The binder covers a surface of a bacterial toxin where hydrophobic side chains from several strands meet a neighbouring helix, with loops and charged residues around the rim. It is a helical minibinder of 93 residues.

Target sequence: MKQFKWDSTKNAWLKKNRGISFEDILLDIQNGKLLDKVETSNPEKYPGQKIFIVDHDGYCVLVPHIEIDAMIFLKTLFPSRVATKIYKSMLTTASVKKGGKGDR

Starting binder: MESKEEEKRRKIKEILKELLEEFRKILSKNGGKSKKILKKLEKIIEEAISAASVSEAFFKMIPLDEVIDEALKEKLMKTNDDSFFIFLLKILQ

Computed backbone of the complex, before any changes:
């Protein structure tokens, strides 16, 4: 299992200015709200960098991060209307009837 | 005939072009004060539009975070232009 890390000053700024923290993102991921992992075809330009697409309360948040060995360093997060429009069908499927696992 | 990846690429370009057009209207009305920051935002959006894939468009959008952070710090210091601030919030949403 990889360890998640981040800059505490950046996290405090995100909480204050964007109303969402890296802890919120970890909870979303633990609750199965990770919609996609975006990788670059240009690793020389973006070495080790990837992007999580996360469903946070029905809105997509992009989470750029660096993965090195057993560590994931979360760089930042920002909500994205562009991503929300692109991933909309996955949001609709994920948000329906999540009252219980396998509930039919 | 159009694949799901091609459709996503067309959609992301369309969305980004709409964003760029709105941004250029703001840029033409706002001289001087935040010109450098506004030019950085314009360049980032243009590069995302030219991306060869949806993945690369998302990667090209990452610098928006730093430029928005810079713009918010400048607003806290001296700016009174609410339309610039509202536009930045639209990018975040």
């Amino acid at each position: 299992m990889k360890q998640f890390k981040w800059d505490s000053t950046k996290n405090a700024w995100l909480k204050k200015n964007r109303g969402i923290s890296f802890e919120d993102i970890l909870l979303d991921i633990q609750n199965g709200k990770l919609l996609d992992k975006v990788e670059t075809s240009n690793p020389e330009k973006y070495p080790g960098q990837k992007i999580f697409i996360v469903d946070h309360d029905g809105y997509c948040v992009l989470v750029p991060h660096i993965e090195i060995d057993a560590m994931i360093f979360l760089k930042t997060l920002f909500p994205s209307r562009v991503a929300t429009k692109i991933y909309k069908s996955m949001l609709t499927t994920a948000s329906v009837k999540k009252g219980g696992k396998g509930d039919r | 005939m159009e694949s799901k990846e091609e459709e996503k690429r067309r959609k992301i370009k369309e969305i980004l072009k709409e964003l760029l057009e709105e941004f250029r209207k703001i840029l033409s009305k706002n001289g001087g004060k935040s010109k450098k920051i506004l030019k950085k935002l314009e360049k980032i959006i243009e590069e995302a539009i030219s991306a060869a894939s949806v993945s690369e468009a998302f990667f090209k959008m990452i610098p928006l975070d730093e430029v928005i952070d810079e713009a918010l710090k400048e607003k806290l210091m001296k700016t009174n232009d609410d339309s610039f601030f509202i536009f930045l919030l639209k990018i975040l949403q």

All structures and effects here come from a prediction model's assessment of the interface, and none has been confirmed by experiment.

Each mutant is made from the current lead, initially the starting binder, and compared with it. Replaced residues always belong to the binder, and the partners they touch belong to the target.

## Mutant 1: positions 72 and 91

Leucine 72 goes to valine and isoleucine 91 to leucine. Leu72 has no steady partner, and Ile91 only grazes Pro79. The mutant is far less likely to bind, by the model, which cannot place it reliably. Such sparse contacts do not explain the drop.

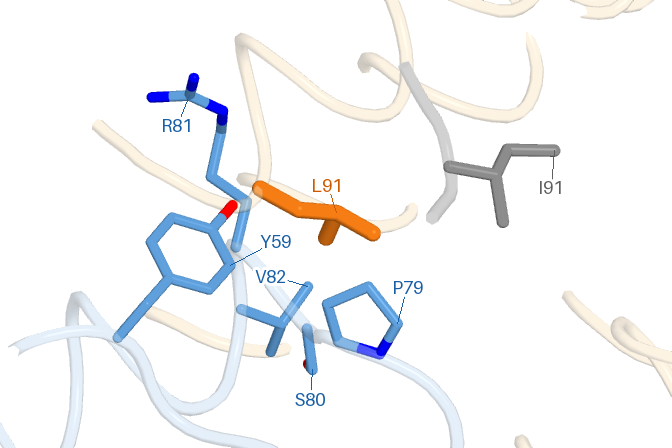
Isoleucine 91 to leucine, overlaid on the earlier pose near target Pro79 and Arg81, with the old side chain gray, the new one orange and target residues blue. Throughout, dashed lines are the polar contacts of just the one model drawn; the description keeps to bonds found in a majority of the models.

## Mutant 2: positions 15, 55, 59 and 65

The replacements are isoleucine 15 to methionine, serine 55 to proline, phenylalanine 59 to leucine and aspartate 65 to glutamate. Ile15 touches Val82 and Lys85, Ser55 brushes Val38 and Glu39, Phe59 nestles among Val38, Tyr46 and Ile51, and Asp65 pairs with Lys10 and Arg18. Predicted binding is greatly reduced, with no dependable pose. Losing the well-embedded ring is one plausible cause.

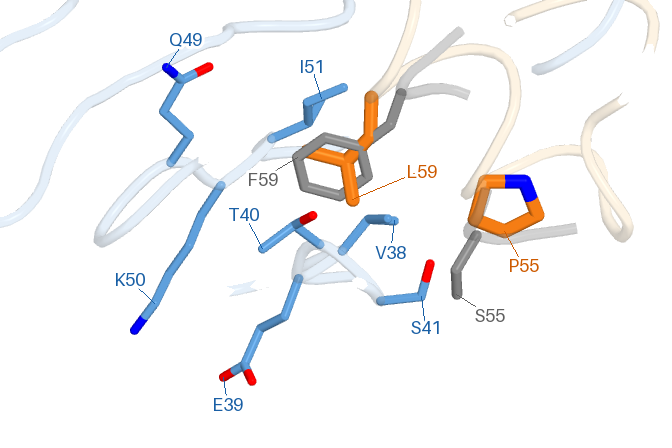
Phenylalanine 59 to leucine and serine 55 to proline, near target Val38, Glu39 and Ile51.

## Mutant 3: positions 63 and 92

Proline 63, without a steady partner, goes to aspartate, and leucine 92, lightly touching Tyr59, Pro79 and Ser80, to isoleucine. The pair is predicted to boost binding, and this mutant becomes the current lead. Asp63 forms a salt bridge with Lys45 and a hydrogen bond with Tyr46, while Ile92 stays peripheral. The acid probably helps by complementing this loop, and removing a helical proline may also contribute.

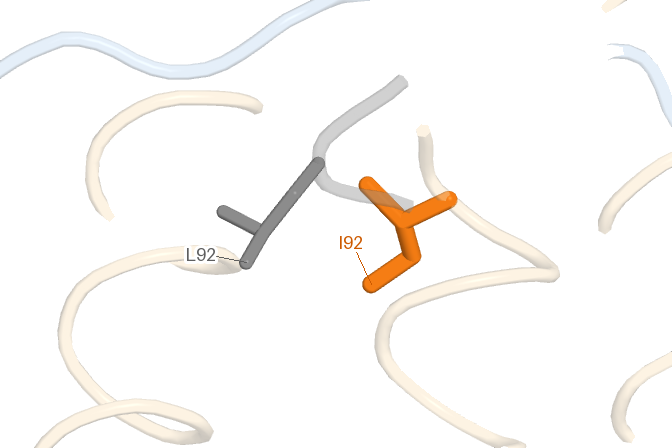
Leucine 92 to isoleucine, with the old binder overlaid on the new pose and no target residue close enough to draw.

## Mutant 4: positions 56 and 59

Glutamate 56 goes to tyrosine, as does phenylalanine 59. Glu56 hydrogen-bonds to Thr40 and Ser41, beside the pocket holding Phe59. Predicted binding is reduced. Tyr56 loses those bonds, and Tyr59 of the binder gains one to the Gln49 backbone but leaves Val38, Glu39, Thr40 and Lys50. The new bond apparently cannot repay these losses.

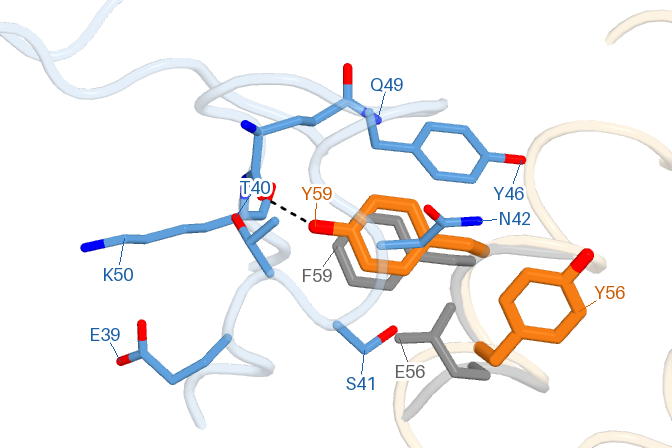
Phenylalanine 59 to tyrosine and glutamate 56 to tyrosine, near target Thr40, Ser41 and Gln49.

## Mutant 5: positions 8, 58, 61 and 66

This mutant changes lysine 8 to tyrosine, phenylalanine 58 to asparagine, methionine 61 to tryptophan and glutamate 66 to tyrosine. Lys8 rests on Ile86, Met61 on Val82, and Phe58 against Ile53, Leu62, Ala83 and Tyr87, while Glu66 skims Lys75. Binding is predicted to diminish sharply, and the placement is uncertain. Polar asparagine in a hydrophobic pocket is a likely contributor.

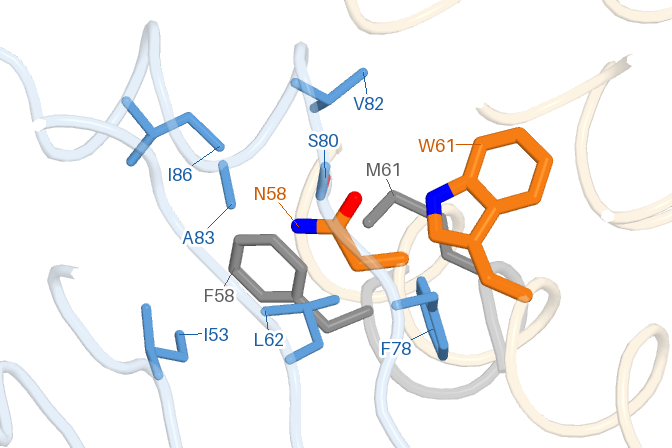
Phenylalanine 58 to asparagine and methionine 61 to tryptophan, near target Ile53, Leu62 and Val82.

## Mutant 6: positions 11, 66, 89 and 92

Lysine 11 goes to phenylalanine, glutamate 66 to histidine, leucine 89 to phenylalanine and isoleucine 92 to asparagine. Lys11 leans on Ile86, while the others touch little or nothing. By the model, this mutant is less likely to bind. Phe11 meets Lys85 and Phe89 reaches Pro79, but the binder's first helix loses its Ile86 contacts and the salt bridge from Glu18 to Lys85. That loosening may outweigh the gains.

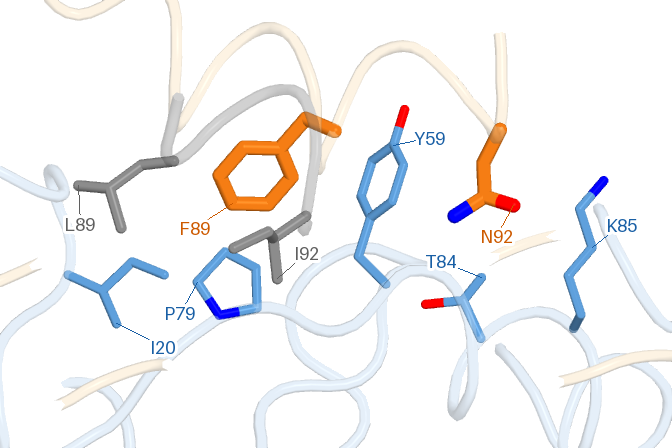
Isoleucine 92 to asparagine and leucine 89 to phenylalanine, with the old binder overlaid on the new pose, near target Tyr59 and Pro79.

## Mutant 7: positions 56 and 66

Glutamate 56, bonded to Thr40 and Ser41, goes to proline, and glutamate 66, just reaching Lys75, to histidine. Predicted binding falls steeply, and no trustworthy complex emerges. Proline cannot make those side-chain bonds and may distort the helix carrying the binder's Phe58 and Phe59.

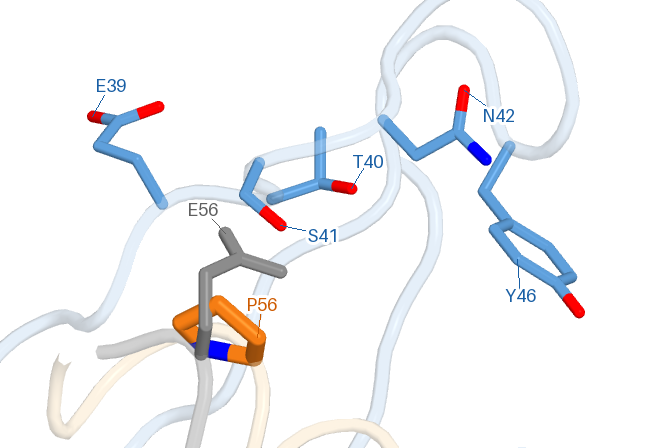
Glutamate 56 to proline, beside target Thr40 and Ser41.

## Mutant 8: positions 15, 58, 91 and 92

The replacements are isoleucine 15 to glutamate, phenylalanine 58 to glycine, isoleucine 91 to alanine and isoleucine 92 to glutamine. Ile15 touches Val82, Lys85 and Ile86, Phe58 fills its pocket, Ile91 bonds to Arg81 through its backbone, and Ile92 is peripheral. The model finds binding much less likely and settles on no reliable pose. Glycine would empty the pocket and weaken the helix, though its share of the loss is unknown.

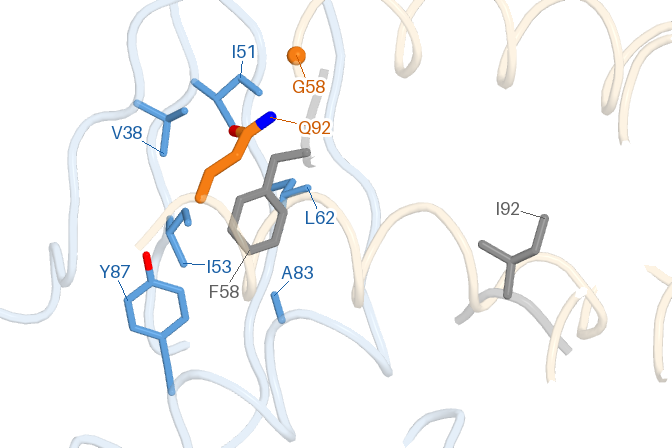
Phenylalanine 58 to glycine and isoleucine 92 to glutamine, overlaid on the earlier pose near target Ile53, Leu62 and Tyr87.

## Mutant 9: positions 12, 22, 58 and 93

Isoleucine 12 goes to glutamate, glutamate 22 to lysine, phenylalanine 58 to tyrosine and glutamine 93 to alanine. Ile12 covers Val82 and Ile86, Glu22 pairs with Arg81, Phe58 sits in its pocket, and Gln93 contacts Tyr59, Pro79 and Arg81. Predicted binding is severely reduced. Tyr58 keeps only Leu62, Glu12 only Val82 and Ala93 only Arg81, while Lys22 has no partner. Polar groups on hydrophobic surfaces probably compound the lost salt bridge.

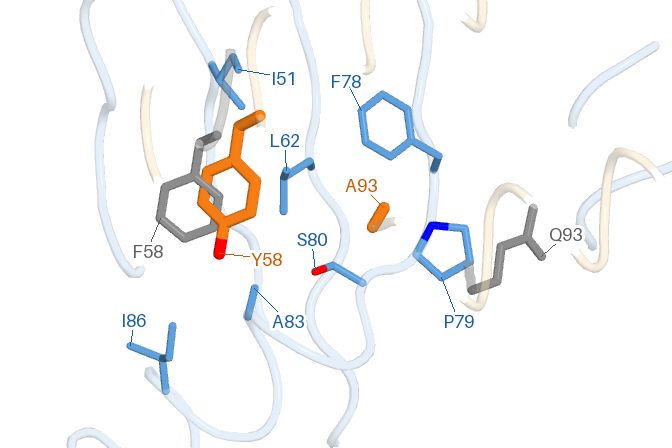
Phenylalanine 58 to tyrosine and glutamine 93 to alanine, near target Leu62, Pro79 and Ala83.

## Mutant 10: positions 19 and 58

Leucine 19, grazing Arg81, goes to isoleucine, and the pocket residue phenylalanine 58 to leucine. Predicted binding is essentially unchanged, so the current lead stays. Ile19 settles against Arg81, and Leu58 lines the pocket loosely. A smaller hydrophobic residue seems tolerable here, although Ile19 may be compensating.

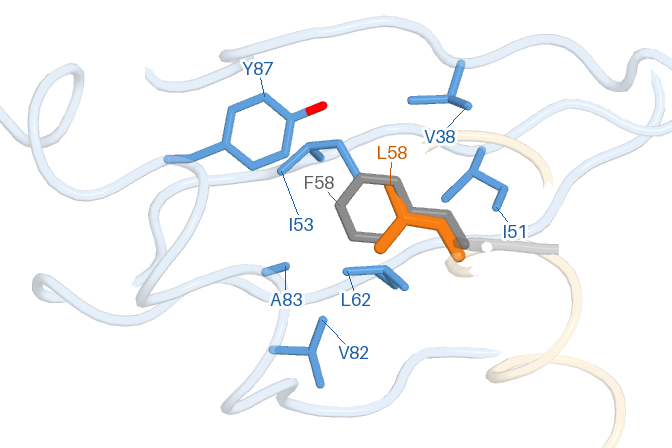
Phenylalanine 58 to leucine, among target Ile53, Leu62, Ala83 and Tyr87.

## Mutant 11: positions 56 and 92

Glutamate 56, bonded to Thr40 and Ser41, goes to serine, and isoleucine 92, brushing Pro79, Ser80 and Arg81, to arginine. These replacements are predicted to diminish binding. Ser56 holds only Ser41, and Arg92 touches Pro79 but approaches Arg18. Both charge repulsion and lost hydrogen bonds could contribute.

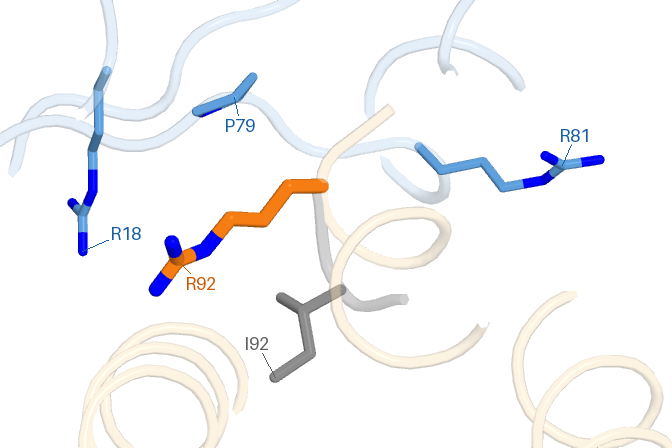
Isoleucine 92 to arginine, near target Arg18, Pro79 and Arg81.

## Mutant 12: positions 11, 12, 41 and 62

Here lysine 11 goes to leucine, isoleucine 12 to methionine, leucine 41 to isoleucine and isoleucine 62 to valine. Lys11 touches Ile86, Ile12 touches Val82 and Ile86, Leu41 has no partner, and Ile62 meets Ile51, Pro64 and Phe78. The mutant is more likely to bind, by the model, and takes over as the current lead. The new residues keep the same partners, so contacts do not explain the gain. Leucine may simply suit hydrophobic Ile86 better than lysine does.

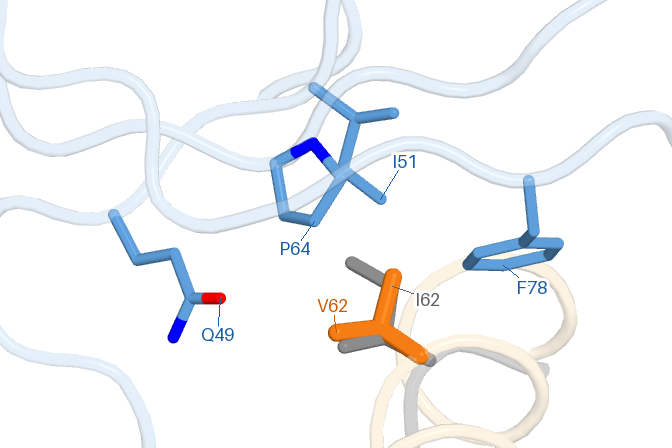
Isoleucine 62 to valine, against target Ile51, Pro64 and Phe78.

## Mutant 13: positions 62, 65, 91 and 92

Valine 62 goes to serine, aspartate 65 to glutamate, isoleucine 91 to valine and isoleucine 92 to methionine. Val62 covers Ile51, Pro64 and Phe78, Asp65 contacts Arg18 and Phe78, Ile91 bonds to Arg81, and Ile92 skims Pro79. Predicted binding is much reduced. Glu65 pairs with both Lys10 and Arg18, but Ser62 retains only Phe78 and the backbone bond at 91 disappears. Extra charge pairing apparently cannot offset these losses.

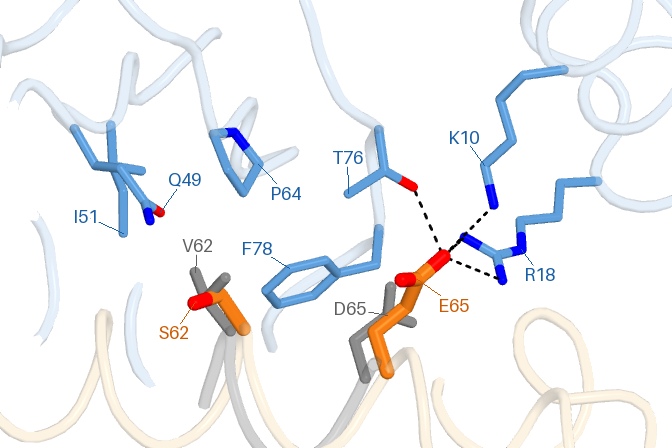
Aspartate 65 to glutamate and valine 62 to serine, near target Lys10, Arg18, Ile51 and Phe78.

## Mutant 14: positions 22, 60, 65 and 91

The replacements are glutamate 22 to lysine, lysine 60 to glutamine, aspartate 65 to proline and isoleucine 91 to leucine. Glu22 and Ile91 engage Arg81, Asp65 pairs with Arg18, and Lys60 lies near the like-charged Lys45. The model rates binding as less likely. Gln60 bonds to Tyr46, but the binder's Asp63 loses that partner, and the salt bridges from 22 and 65 vanish. Those losses, or proline within a helix, may be responsible.

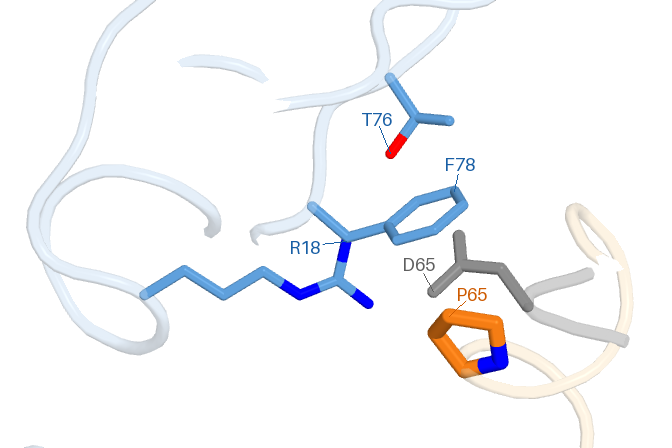
Aspartate 65 to proline, near target Arg18, Thr76 and Phe78.

## Mutant 15: positions 59 and 62

Phenylalanine 59, set among Val38, Tyr46 and Ile51, goes to leucine, and valine 62, on Ile51, Pro64 and Phe78, returns to isoleucine. Binding is predicted to diminish. Leu59 reaches only Thr40 and Tyr46, while Ile62 trades Phe78 for Gln49. The underfilled pocket at 59 is the likelier cause, though the reversal may also cost something.

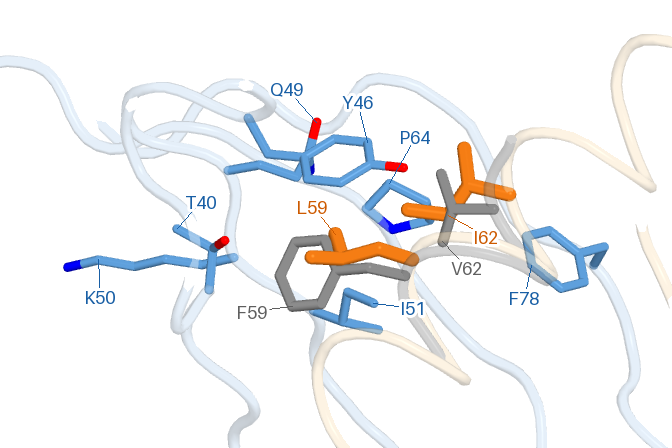
Phenylalanine 59 to leucine and valine 62 to isoleucine, near target Thr40, Tyr46 and Ile51.

## Mutant 16: positions 8, 58, 59 and 92

Lysine 8 goes to methionine, phenylalanine 58 to alanine, phenylalanine 59 to valine and isoleucine 92 to valine. Lys8 rests on Ile86, the rings occupy their adjacent pockets, and Ile92 grazes Pro79. Predicted binding drops heavily, leaving no credible pose. Shrinking both rings probably strips out the centre of the interface.

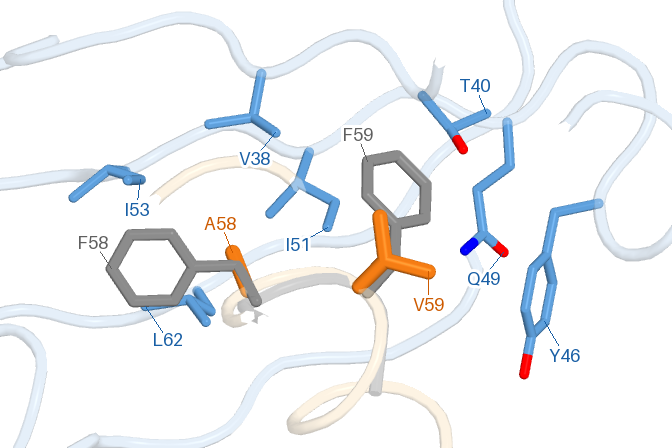
Phenylalanine 59 to valine and phenylalanine 58 to alanine, near target Val38, Ile51 and Leu62.

## Mutant 17: positions 60 and 90

Lysine 60, near Lys45, goes to tryptophan, and lysine 90, brushing Arg81, to glutamine. The mutant is about as likely to bind as the current lead, by the model, and is set aside. Trp60 only skims Lys45 and Tyr46, and Gln90 has no partner. Any relief of repulsion seems small, or is offset by contacts lost from the binder's Met12 and Glu22.

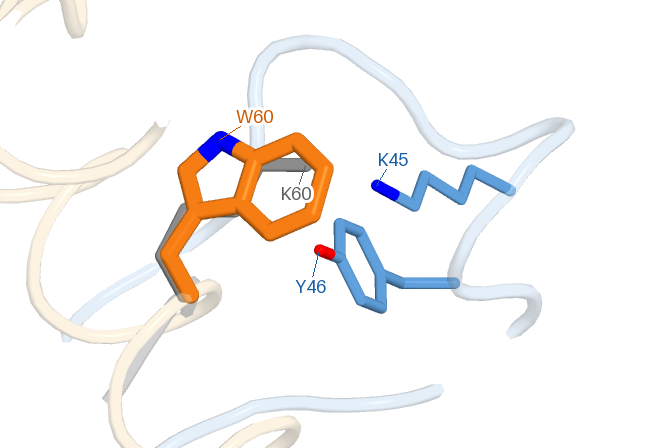
Lysine 60 to tryptophan, beside target Lys45 and Tyr46.

## Mutant 18: positions 56 and 62

Glutamate 56, bonded to Thr40 and Ser41, goes to aspartate, and valine 62, on Ile51, Pro64 and Phe78, to phenylalanine. Predicted binding holds roughly level, and neither replacement is kept. Asp56 still bonds to Ser41, while Phe62 exchanges Ile51 for Lys75 and Thr76. This site appears to accept hydrophobic residues of different sizes.

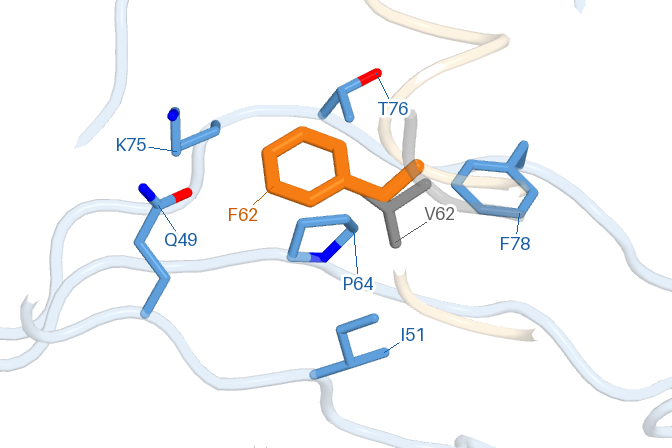
Valine 62 to phenylalanine, near target Pro64, Lys75, Thr76 and Phe78.

## Mutant 19: positions 8 and 15

Lysine 8, resting on Ile86, goes to arginine, and isoleucine 15, against Val82 and Lys85, to glutamate. Predicted binding is improved, and both replacements are carried forward. Arg8 keeps Ile86, adds Tyr87 and pairs with Asp36. Glu15 keeps its partners and forms salt bridges with Arg81 and Lys85. Both seem to combine packing with a complementary charge, which suggests that mutant 8, also carrying Glu15, suffers from its other replacements.

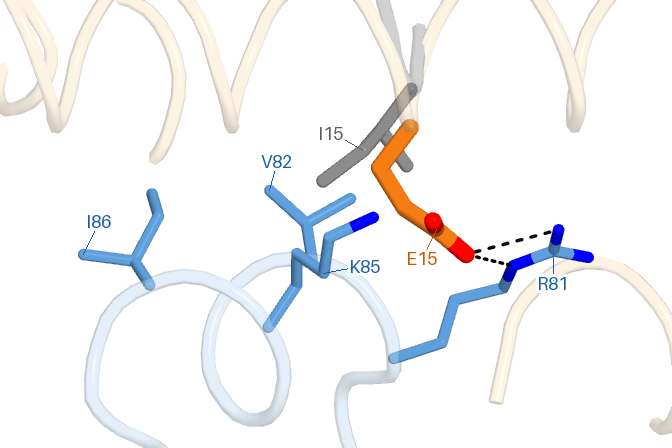
Isoleucine 15 to glutamate, among target Arg81, Val82, Lys85 and Ile86.

## The resulting design

Mutant 19 is the best design overall, combining its own replacements with those of mutants 3 and 12. It is far more likely to bind than the starting binder, by the model, and its interface is predicted with confidence.

Final binder: MESKEEERRRLMKEELKELLEEFRKILSKNGGKSKKILKKIEKIIEEAISAASVSEAFFKMVDLDEVIDEALKEKLMKTNDDSFFIFLLKIIQ

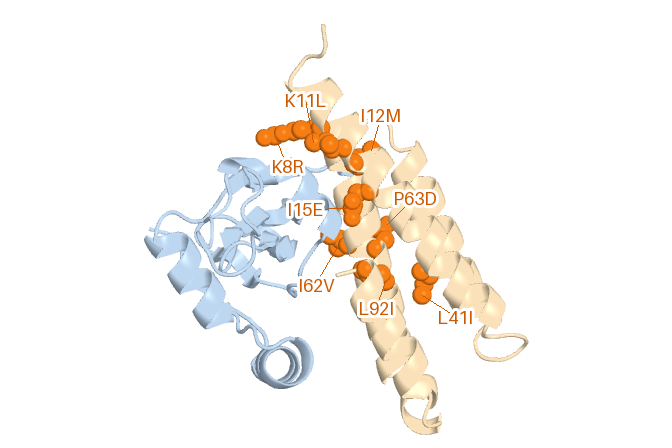
The final complex, with the target pale blue, the binder pale orange and side chains that differ from the start as orange spheres.

## What the target wants

The predictions favor a hydrophobic centre on the binder's third helix. Position 59 does best with phenylalanine, filling the pocket by target Val38, Tyr46 and Ile51. Position 58 needs a sizeable nonpolar residue, phenylalanine or perhaps leucine, against Ile53, Leu62 and Tyr87. Position 62 accepts several hydrophobic shapes near Pro64 and Phe78. On the first helix, Leu11 and Met12 cover the target's Ile86 and Val82.

Around this centre, the predictions favor matching the target's mostly positive rim: binder Asp63 with Lys45, Asp65 with Arg18, Asp69 with Lys10, and Glu15 with Arg81 and Lys85. Binder Arg8 answers the target's acidic Asp36, and position 56 fares best with an acid.

They disfavor small or polar residues at 58, 59 and 62, new prolines in the third helix, and added positive charge facing target Arg18 or Arg81. Because the replacements come in groups, these preferences are inferences from patterns across mutants.